# How a Nanobody Meets a Bacterial Thioesterase

The target is a putative 4-hydroxybenzoyl-CoA thioesterase from Bacteria, and the sequence shown may be one domain of it. The binder is a nanobody, a single antibody domain that reaches its target mostly through three loops, CDR1, CDR2 and CDR3. Every structure and outcome here is computed, not measured, so experiments could show different effects on binding.

Target sequence: MMLSNTLKRRVEWGDCDPAGIVFNPQFFRWFDHGTSMLYEAAGWPKQEMLAKFGAAGCPLVDTRATFKAPCSYGDDIEITTEVAEVKDRSFDIRHTLTKNGKVCVEGVETRVWTVKDPERGLKSAPIPEELVRRFRAE

Starting binder sequence: EVQLQESGGGLVQAGGSLRLSCAASGSVPSNNVMGWYRQAPGKQREVVAVIMSTGGRMYVDSVKGRFTISRDNAKNTVYLQMNSLKPEDTAVYYCNVYADFDPRNQEWGKGTLVTVSS

Backbone model:
Amino acid sequence: MMLSNTLKRRVEWGDCDPAGIVFNPQFFRWFDHGTSMLYEAAGWPKQEMLAKFGAAGCPLVDTRATFKAPCSYGDDIEITTEVAEVKDRSFDIRHTLTKNGKVCVEGVETRVWTVKDPERGLKSAPIPEELVRRFRAE
Amino acid sequence: EVQLQESGGGLVQAGGSLRLSCAASGSVPSNNVMGWYRQAPGKQREVVAVIMSTGGRMYVDSVKGRFTISRDNAKNTVYLQMNSLKPEDTAVYYCNVYADFDPRNQEWGKGTLVTVSS
């Protein structure tokens, strides 16, 4: 079982285009927030996690989403963010946005664990073992 | 002021491919979202694909695996590679840009017609 977190929210006018439909890029903002809360579920807010493990960052290297159904002003939605895969130096996070139990948007992002490097500025590094155990809900 | 110039539409047989291009000029903020929407006769305009300046991509489910969106940030140009085209893809395709991640701060192109014959 991999670490996950679920956020509940209601779609507000600020999330929408003039017709009351969620404007498509807003889903990336919600997913980014979901990832932040996943780090907190692992034990630490992102900046505290990076400092604890001596990391320079865990930047996005890829993110994709698939729109299956629109969301409208006033909809109650759930966003489940979960660790999809943990590799030596990278990890994938999956997002699933549902309305009334039906999937509206799916997303996957890939992040790389990085440290400072005297020659390159940043380089990939193995994910710390304690963090791997947290991502795997061990 | 942002201006959008689309190109690449046309008539193509089912199973064929087209590549749409849209160049944005003027005062384009670096943190923008560009994309493609389409409107078929008698239908409402729908999202096809969007791409963030940072590279994140979103597709409508009906085109996933067939269409690829990409961008050249130096040219403020977005591309839509459309493969395995179907008659259902026939529509006017519109380029769009959202500045500052704000749905009220957007510009639309005039559109380019894609016709897919069976």
């Amino acid at each position: 079982m991999m670490l996950s977190n679920t956020l509940k929210r209601r779609v507000e006018w600020g999330d929408c285009d003039p017709a009351g439909i969620v404007f498509n890029p807003q889903f990336f903002r919600w997913f980014d927030h979901g990832t932040s809360m996943l780090y907190e579920a692992a034990g630490w807010p992102k900046q505290e996690m990076l400092a604890k493990f001596g990391a320079a960052g865990c930047p996005l290297v890829d993110t994709r989403a698939t729109f299956k159904a629109p969301c409208s002003y006033g909809d109650d939605i759930e966003i489940t963010t979960e660790v999809a895969e943990v590799k030596d130096r990278s990890f994938d996070i999956r997002h699933t946005l549902t309305k009334n139990g039906k999937v509206c948007v799916e997303g996957v992002e890939t992040r790389v664990w990085t440290v400072k490097d005297p020659e390159r500025g940043l380089k990939s590094a193995p994910i710390p073992e304690e963090l791997v155990r947290r991502f795997r809900a061990e | 002021e942002v201006q959008l110039q689309e190109s690449g539409g046309g008539l193509v047989q089912a199973g064929g491919s087209l590549r749409l291009s849209c160049a944005a000029s003027g005062s384009v903020p670096s943190n923008n979202v560009m994309g493609w929407y389409r409107q078929a006769p008698g239908k409402q305009r729908e999202v096809v694909a969007v791409i963030m300046s940072t590279g994140g991509r979103m597709y409508v489910d009906s085109v996933k695996g067939r269409f690829t969106i990409s961008r050249d940030n130096a040219k403020n140009t977005v591309y839509l590679q459309m493969n395995s085209l179907k008659p259902e893809d026939t529509a006017v395709y519109y380029c769009n840009v959202y500045a500052d991640f704000d749905p009220r701060n957007q510009e639309w192109g005039k559109g380019t017609l894609v016709t897919v014959s069976s």

Numbering simply runs along each chain as shown. How does the starting design sit? In the model it covers a target helix (Asn24 to Arg29), a neighbouring strand (Thr63 to Phe67) and nearby loops. Along the strand, binder Arg57, Tyr59 and Asp61 form backbone-to-backbone hydrogen bonds, while Met58 reaches Asn24, Phe27, Phe28, Ala65 and Phe67. Asp61 also forms a salt bridge with target Lys68. From CDR1, Val33 touches Pro25. From CDR3, Tyr98, Phe101 and Pro103 gather around Phe23, with Pro103 also meeting Cys16 and Asp17. Framework residues Tyr37, Val47 and Lys64 add contacts at the edges.

Each step below makes mutations in the best design so far, the incumbent. Try to answer each question before reading on.

## 1. Val28, Asn32 and Arg57

What happens with Val28→Ile and Asn32→Ser in CDR1, together with Arg57→Lys in CDR2?

Prediction: computed binding stays level, and the incumbent is kept. Neither CDR1 residue has a steady target contact before or after. Arg57 pairs through its backbone with target Thr63 and Ala65; Lys57 keeps only the Ala65 pairing, and Met58 loses Asn24. The likely reason for so small an effect is that lysine preserves arginine's positive charge.

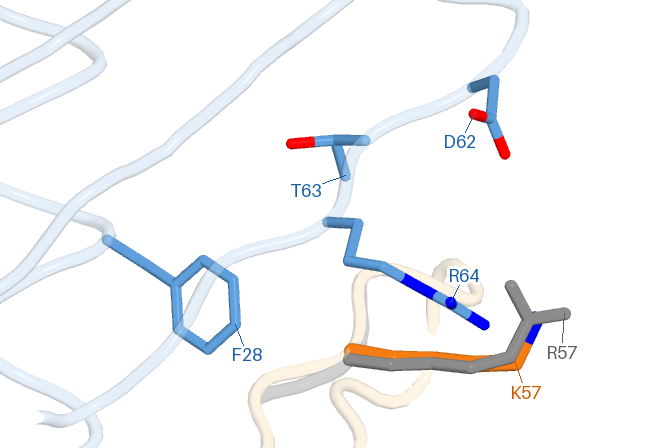
Close-up of Arg57→Lys, with the old side chain gray, the new one orange and target residues Phe28, Asp62, Thr63 and Arg64 blue. Throughout, dashed lines are the polar contacts of just the one model drawn; the discussion ignores those that don't recur across predictions.

## 2. Arg57, Tyr98 and Asp102

Now let CDR2 take Arg57→Leu while CDR3 takes Tyr98→Phe and Asp102→Ser. Does losing polarity help?

Prediction: the modelled interface deteriorates, and the incumbent stays. Leu57 keeps both backbone pairings, so the strand register alone does not explain the drop. Phe98 holds target Phe23 and adds Pro25, and Phe101 gains a backbone hydrogen bond to Arg29. Against that, Phe101 loses Phe23 and Met58 loses Asn24. Residue 102 only grazes Phe23 either way. Which mutation does the harm cannot be separated.

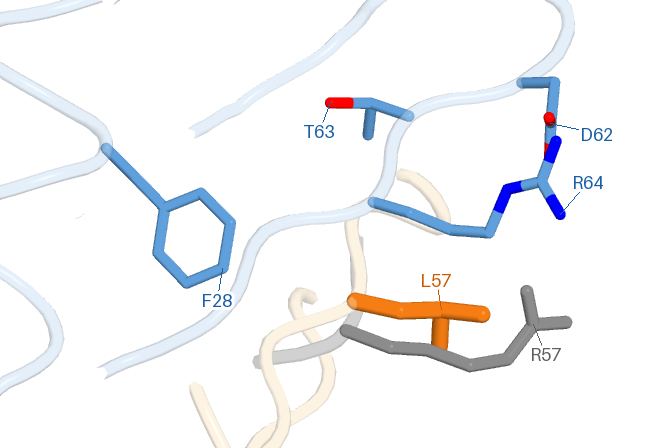
Close-up of Arg57→Leu with target residues Phe28, Asp62, Thr63 and Arg64.

## 3. Gly56, Tyr59 and Asp102

What if CDR2 takes Gly56→Pro and Tyr59→Phe, and CDR3 takes Asp102→Trp?

Prediction: this trio is predicted to impair binding severely, so the incumbent stays. Gly56 had only slight contact with target Phe28 and Thr63, and Asp102 little with Phe23, while Tyr59 paired with Ala65 and Phe67 through its backbone. The model finds no reliable placement for the variant, so its new contacts cannot be read. One inference is that proline and tryptophan are too bulky for these close positions.

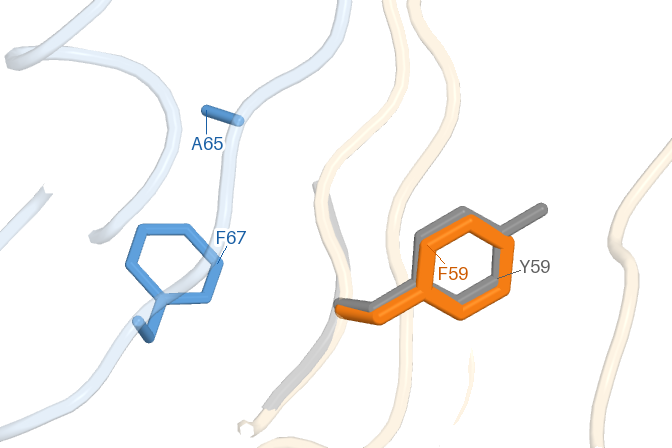
Close-up of Tyr59→Phe, laid onto the earlier design's pose, with target residues Ala65 and Phe67.

## 4. Val33, Met52 and Pro103

Can larger aromatic groups fill the interface better? The mutations are Val33→Phe in CDR1, Met52→Phe in CDR2 and Pro103→Trp in CDR3.

Prediction: computed binding goes down, and the incumbent holds. The original residues touch, in turn, target Pro25, Phe28, and the group of Cys16, Asp17 and Phe23. With the larger side chains the model no longer commits to a binding arrangement. Perhaps there is too little room for the added size, though the mutations were not tested singly.

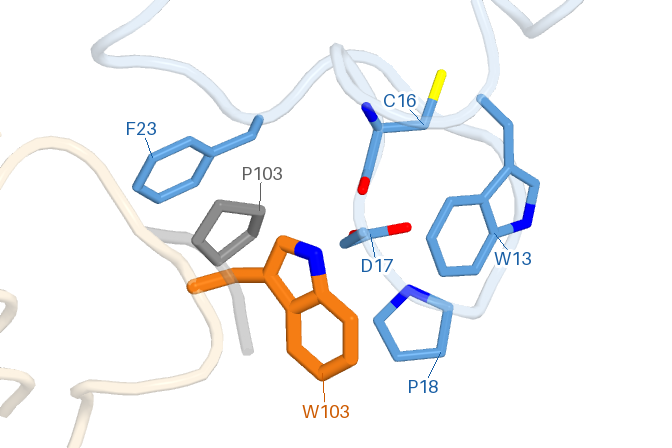
Close-up of Pro103→Trp with target residues Trp13, Cys16, Asp17, Pro18 and Phe23.

## 5. Val33, Arg57 and Pro103

Consider gentler changes: Val33→Ile in CDR1, Arg57→Lys in CDR2 and Pro103→Gln in CDR3. Are they tolerated?

Prediction: no, the trio is predicted to destabilize the complex by a large margin. The incumbent stays. Arg57→Lys was neutral in step 1 alongside other partners, so suspicion falls on Ile33, Gln103 or the combination. Val33 had rested against target Pro25, and Pro103 against Cys16, Asp17 and Phe23. The variant's pose is too uncertain to show what replaces them. Glutamine's polarity may suit the Phe23 side of that pocket poorly.

## 6. Val28, Gly56 and Tyr59

Tyr59→Phe returns in CDR2, now with Gly56→Ala beside it and Val28→Ile in CDR1. What changes?

Prediction: the modelled interface improves, and this design becomes the incumbent. Residue 28 still lacks a steady target contact. Ala56 now sits firmly against target Phe28 and Thr63, where Gly56 made only slight contact. Phe59 keeps the backbone pairing with Ala65 and Phe67. A small apolar methyl group at 56 plausibly helps, but the gain belongs to the set, since no mutation was isolated.

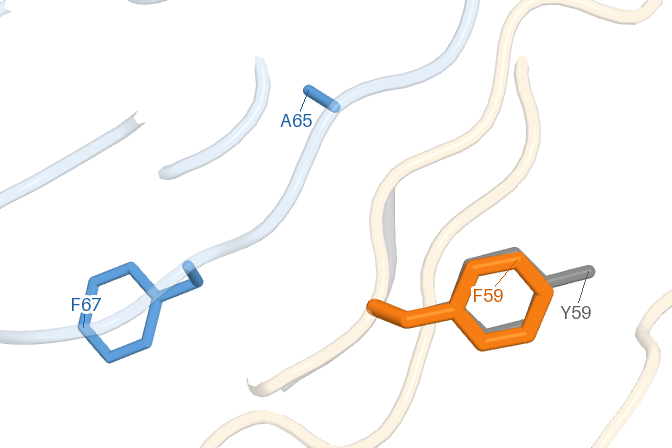
Close-up of Tyr59→Phe with target residues Ala65 and Phe67.

## 7. Met52, Tyr98 and Phe101

What follows from Met52→Phe in CDR2 with Tyr98→Phe and Phe101→Asp in CDR3?

Prediction: this is predicted to impair binding strongly, and the incumbent is unchanged. Before the mutations, Met52 meets target Phe28, Tyr98 meets Phe23 and Pro25, and Phe101 meets Phe23, Pro25 and Arg29. Afterwards no dependable pose emerges. An acidic residue might seem to suit Arg29, but Asp101 gives up the large apolar ring that faced Phe23 and Pro25, which may cost more.

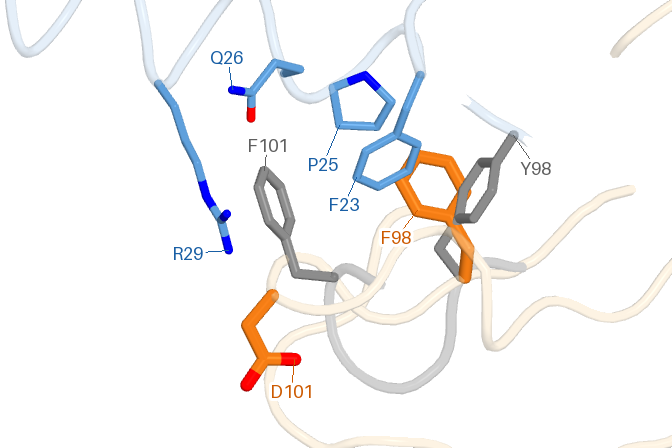
Close-up of Phe101→Asp and Tyr98→Phe, laid onto the earlier design's pose, with target residues Phe23, Pro25, Gln26 and Arg29.

## 8. Ser53, Arg57 and Asp102

Next come Ser53→His and Arg57→Lys in CDR2, with Asp102→Asn in CDR3. Can mutations with so little direct contact matter?

Prediction: computed binding goes up, and the incumbent is replaced. Lys57 keeps the backbone pairings with target Thr63 and Ala65. Its positive charge still lies near that of Arg64, but it no longer packs there as Arg57 did. His53 has no steady contact, Asn102 loses a slight touch on Phe23, and Pro103 loses Asp17. These contacts do not explain the improvement.

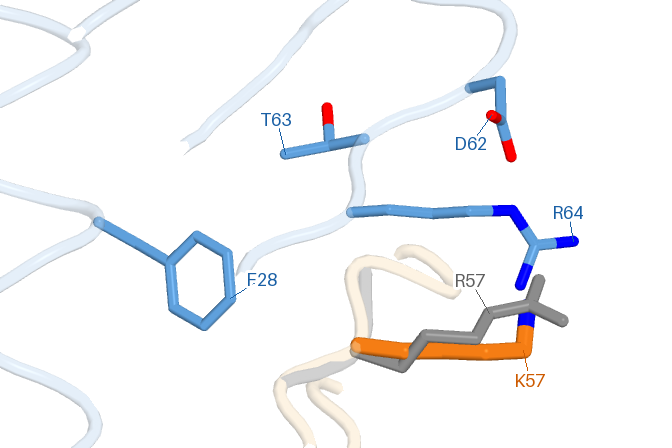
Close-up of Arg57→Lys with target residues Phe28, Asp62, Thr63 and Arg64.

## 9. Phe59, Phe101 and Pro103

Suppose CDR2 reverts with Phe59→Tyr, while CDR3 takes Phe101→Met and Pro103→Lys. Does the interface survive?

Prediction: the modelled interface deteriorates badly, and the incumbent remains. Phe101 had touched target Phe23, Pro25 and Arg29 and made a backbone hydrogen bond to Arg29; Pro103 had rested on Phe23. None of this can be traced in the variant, whose placement is unreliable. Lysine probably brings an unwelcome charge to an apolar contact, but its share of the loss is unknown.

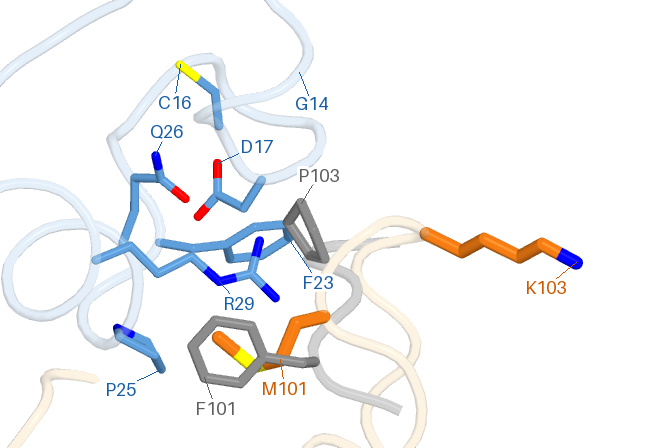
Close-up of Phe101→Met and Pro103→Lys with target residues including Cys16, Asp17, Phe23, Pro25 and Arg29.

## 10. Met52, Ala56 and Tyr98

How does the complex respond to Met52→Leu and Ala56→Arg in CDR2, plus Tyr98→Trp in CDR3?

Prediction: the combination is predicted to destabilize the complex greatly, leaving the incumbent in place. Met52 and Ala56 both lie against target Phe28, with Ala56 also reaching Thr63, and Tyr98 covers Phe23 and Pro25. The model cannot place the mutated binder with confidence. Arginine is far larger than alanine, so crowding at 56 is a reasonable guess, though not an isolated cause.

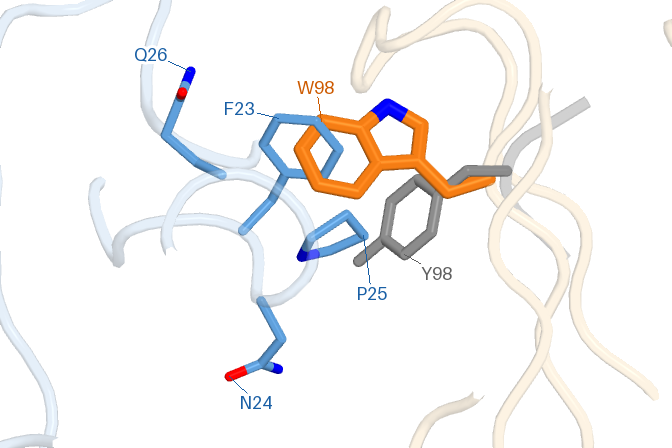
Close-up of Tyr98→Trp, laid onto the earlier design's pose, with target residues Phe23, Asn24, Pro25 and Gln26.

## 11. Met58, Tyr98 and Ala99

Would aliphatic side chains do? CDR2 takes Met58→Leu, while CDR3 takes Tyr98→Ile and Ala99→Arg.

Prediction: the trio is predicted to improve binding, and it sets a new incumbent. Leu58 gives up target Asn24 but keeps Phe27, Phe28, Ala65 and Phe67. Ile98 retains Phe23 and Pro25 without an aromatic ring. Arg99 has no steady contact. Pro103 regains Asp17, while Asp61 loses its salt bridge with Lys68. Compact apolar side chains seem to suit 58 and 98 here, although credit is shared.

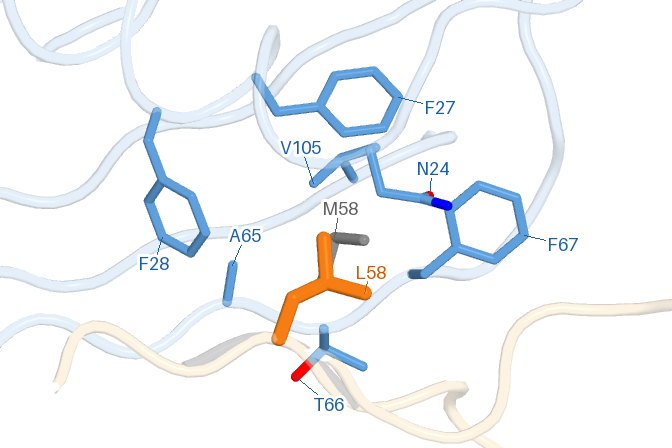
Close-up of Met58→Leu with target residues including Asn24, Phe27, Phe28, Ala65 and Phe67.

## 12. Leu58, Phe59 and Pro103

Leucine and isoleucine are close cousins. What happens with Leu58→Ile and Phe59→Tyr in CDR2, and Pro103→Val in CDR3?

Prediction: computed binding goes down sharply, so the incumbent stays. Ile58 gains target Asn24 but loses Phe27 and Phe67. Val103 keeps Asp17 and Phe23 but loses Cys16, and Arg104 loses its side-chain hydrogen bond to the backbone of Cys16. Tyr37 and Ile98 lose contacts too. Tyr59 preserves the strand pairing, and Asp61 regains its salt bridge, yet neither offsets the decline. Different apolar shapes are evidently not interchangeable in this set.

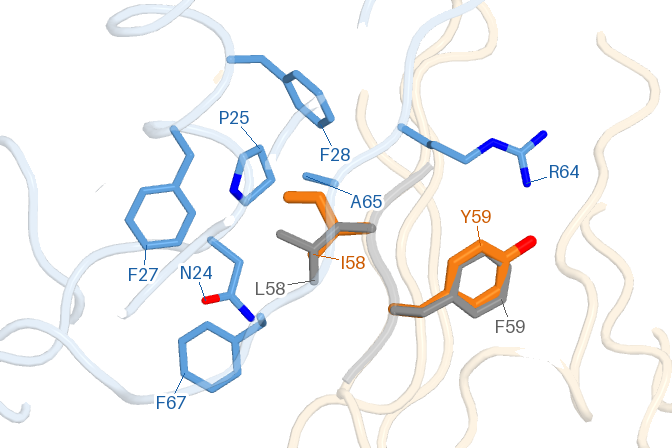
Close-up of Leu58→Ile and Phe59→Tyr with target residues including Asn24, Phe27, Phe28, Ala65 and Phe67.

## 13. Gly55, Phe59 and Phe101

What do Gly55→Ser and Phe59→Asp in CDR2 do alongside Phe101→Gly in CDR3?

Prediction: binding is predicted to be heavily impaired, and the incumbent holds. Gly55 only skims target Thr63, but Phe59 pairs with Ala65 and Phe67, and Phe101 covers Phe23, Pro25, Gln26 and Arg29. No trustworthy pose remains to compare. Glycine has no side chain with which to replace Phe101's broad contact, a probable part of the loss.

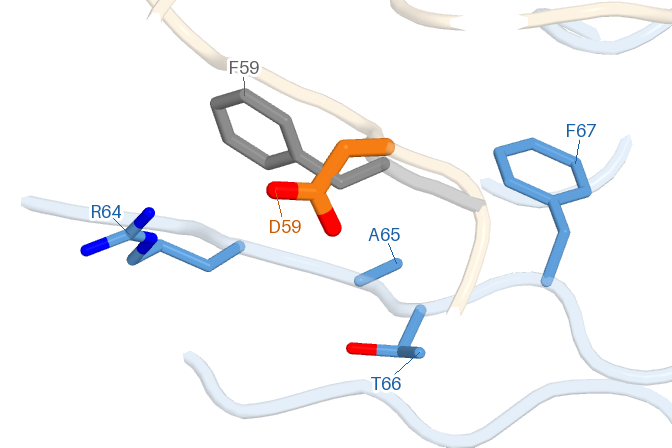
Close-up of Phe59→Asp with target residues Arg64, Ala65, Thr66 and Phe67.

## 14. Ala56, Phe59 and Pro103

Now try Ala56→His and Phe59→Tyr in CDR2, with Pro103→Ala in CDR3. Is a smaller residue at 103 acceptable?

Prediction: the modelled interface deteriorates by a wide margin, and the incumbent stays. Ala56 had met target Phe28 and Thr63, and Pro103 had met Cys16, Asp17 and Phe23. The variant gives no settled arrangement. Alanine offers less surface than proline, which may weaken that corner, but histidine at 56 is an equally plausible culprit.

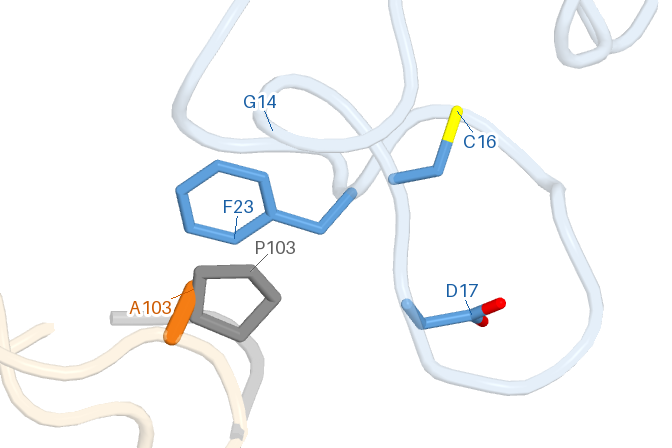
Close-up of Pro103→Ala, laid onto the earlier design's pose, with target residues Gly14, Cys16, Asp17 and Phe23.

## 15. Val33, Phe59 and Arg104

What about Val33→Ile in CDR1, Phe59→Glu in CDR2 and the charge-preserving Arg104→Lys in CDR3?

Prediction: the mutations are predicted to destabilize the complex severely, and the incumbent is retained. Val33 had touched target Pro25; Phe59 had paired with Ala65 and Phe67. Arg104 had lain against Pro18, its side chain hydrogen-bonded to the backbone of Cys16. With the new pose unresolved, no single loss can be blamed. Lysine keeps the charge but may not reproduce arginine's contacts.

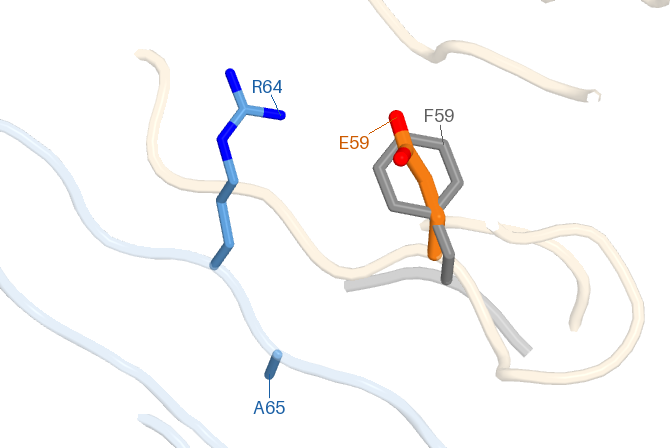
Close-up of Phe59→Glu, laid onto the earlier design's pose, with target residues Arg64 and Ala65.

## 16. Lys57, Leu58 and Ile98

Target Arg64 lies near residue 57, so would an acid help? The mutations are Lys57→Glu and Leu58→Met in CDR2, with Ile98→Tyr in CDR3.

Prediction: computed binding goes down, and the incumbent remains. Glu57 removes the like charges but forms no salt bridge with target Arg64; its backbone pairings persist. Met58 regains Asn24, Tyr98 keeps Phe23 and Pro25, and Asp61 recovers its salt bridge with Lys68. Meanwhile Phe101 loses Phe23 and Pro103 loses Asp17. Those CDR3 losses may outweigh the gains.

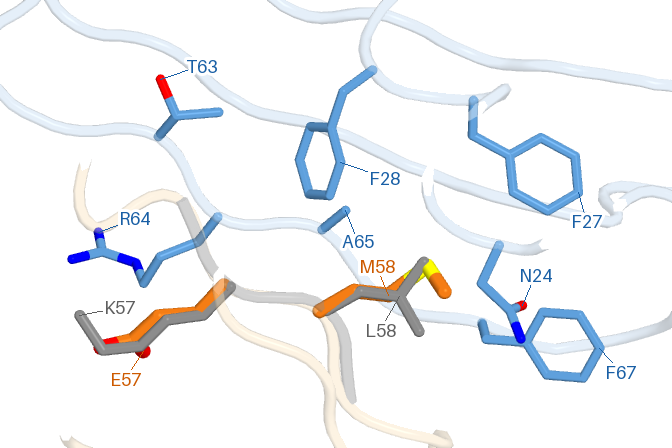
Close-up of Leu58→Met and Lys57→Glu with target residues including Asn24, Phe27, Phe28, Arg64 and Phe67.

## 17. Leu58, Phe101 and Asn102

Can the interface take Leu58→Phe in CDR2 with Phe101→Tyr and Asn102→Pro in CDR3?

Prediction: the trio is predicted to impair binding by a large margin, so the incumbent stays. Leu58 had touched target Phe27, Phe28, Ala65 and Phe67, and Phe101 had covered Phe23, Pro25, Gln26 and Arg29. Asn102 had no steady contact. The variant has no confident placement. Phenylalanine's extra bulk at 58 may be hard to fit, but the other two mutations remain suspects.

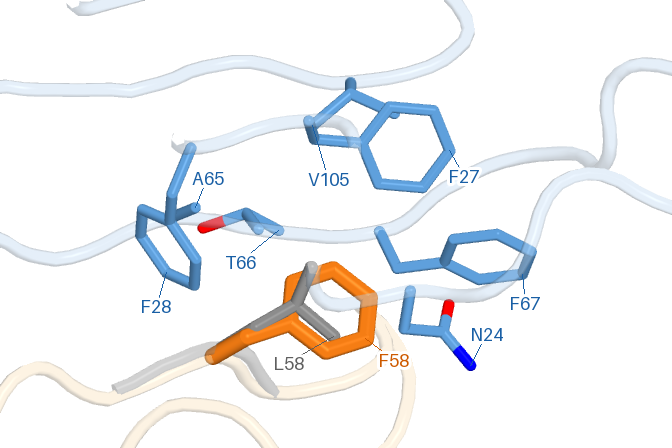
Close-up of Leu58→Phe, laid onto the earlier design's pose, with target residues including Phe27, Phe28, Ala65 and Phe67.

## 18. Ala56, Leu58 and Pro103

What do Ala56→Ser and Leu58→Tyr in CDR2 do when joined by Pro103→Val in CDR3?

Prediction: the modelled interface deteriorates drastically, and the incumbent stands. Ala56 had rested on target Phe28 and Thr63, Leu58 on the apolar group around Phe27 and Phe67, and Pro103 on Cys16, Asp17 and Phe23. The model offers no firm replacement for these contacts. Serine and tyrosine both add polarity beside apolar target residues, a possible but unisolated reason.

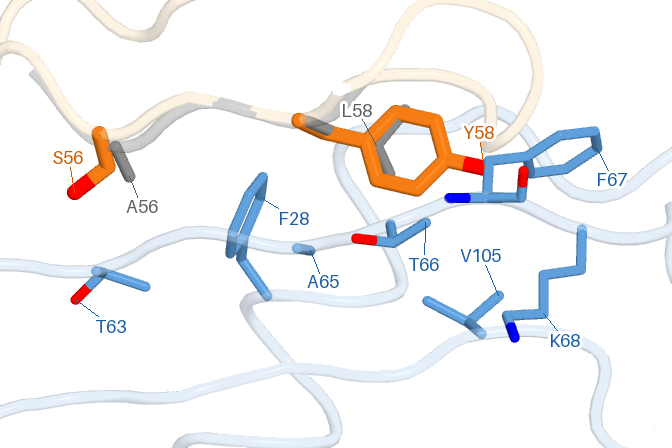
Close-up of Leu58→Tyr and Ala56→Ser, laid onto the earlier design's pose, with target residues including Phe28, Thr63, Ala65 and Phe67.

## The best design

The overall best is the design from step 11, which carries the mutations of steps 6, 8 and 11. Its computed binding is far above that of the start, and its modelled interface is confident.

Final binder sequence: EVQLQESGGGLVQAGGSLRLSCAASGSIPSNNVMGWYRQAPGKQREVVAVIMHTGAKLFVDSVKGRFTISRDNAKNTVYLQMNSLKPEDTAVYYCNVIRDFNPRNQEWGKGTLVTVSS

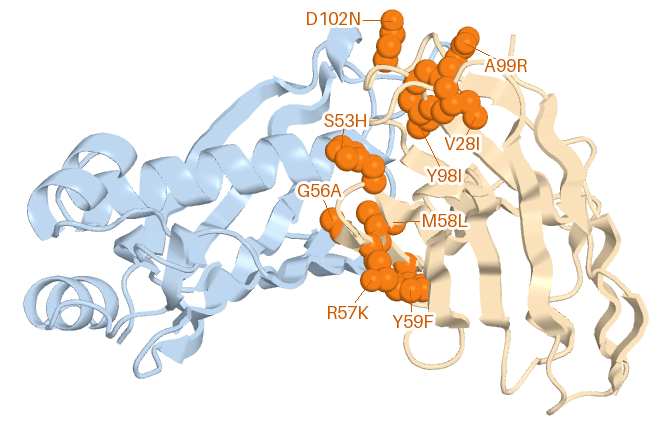
The whole final complex, with the target pale blue, the binder pale orange and the side chains that differ from the start as orange spheres.

## What does this target want from a binder?

The predictions favor an apolar surface against the target's helix and strand, held in place by backbone pairing. Residues 57, 59 and 61 supply that pairing, but it is not sufficient: it persists in several weaker variants. Lysine at 57 and phenylalanine at 59 belong to the best design, though both also appear in failed sets, so their neighbours matter.

At 58, leucine is favored for covering Phe27, Phe28, Ala65 and Phe67. Methionine served the earlier designs, while sets with isoleucine, phenylalanine or tyrosine fared far worse. At 56, small alanine is favored against Phe28 and Thr63; sets with proline, arginine, histidine or serine there all lost heavily. Isoleucine at 98 maintains contact with Phe23 and Pro25, and no aromatic replacement tried there came with a gain.

The safest advice is to keep Val33, Met52, Phe101, Pro103 and Arg104. Every set that altered any of them was predicted to be worse, although none was altered alone. Phe101 offers a broad aromatic face to Phe23, Pro25, Gln26 and Arg29; Pro103 fills the corner by Cys16, Asp17 and Phe23; and Arg104 holds the backbone of Cys16.

What should be avoided? The predictions disfavor sets that put bulk at 56, or charge at 59, 101 or 103. Nor should one chase a single polar contact: the Asp61 salt bridge with target Lys68 is absent from the best design, and its return accompanies weaker predictions. Finally, His53, Arg99 and Asn102 arrived in improved sets without steady target contacts, so their value remains unexplained and would need testing one mutation at a time.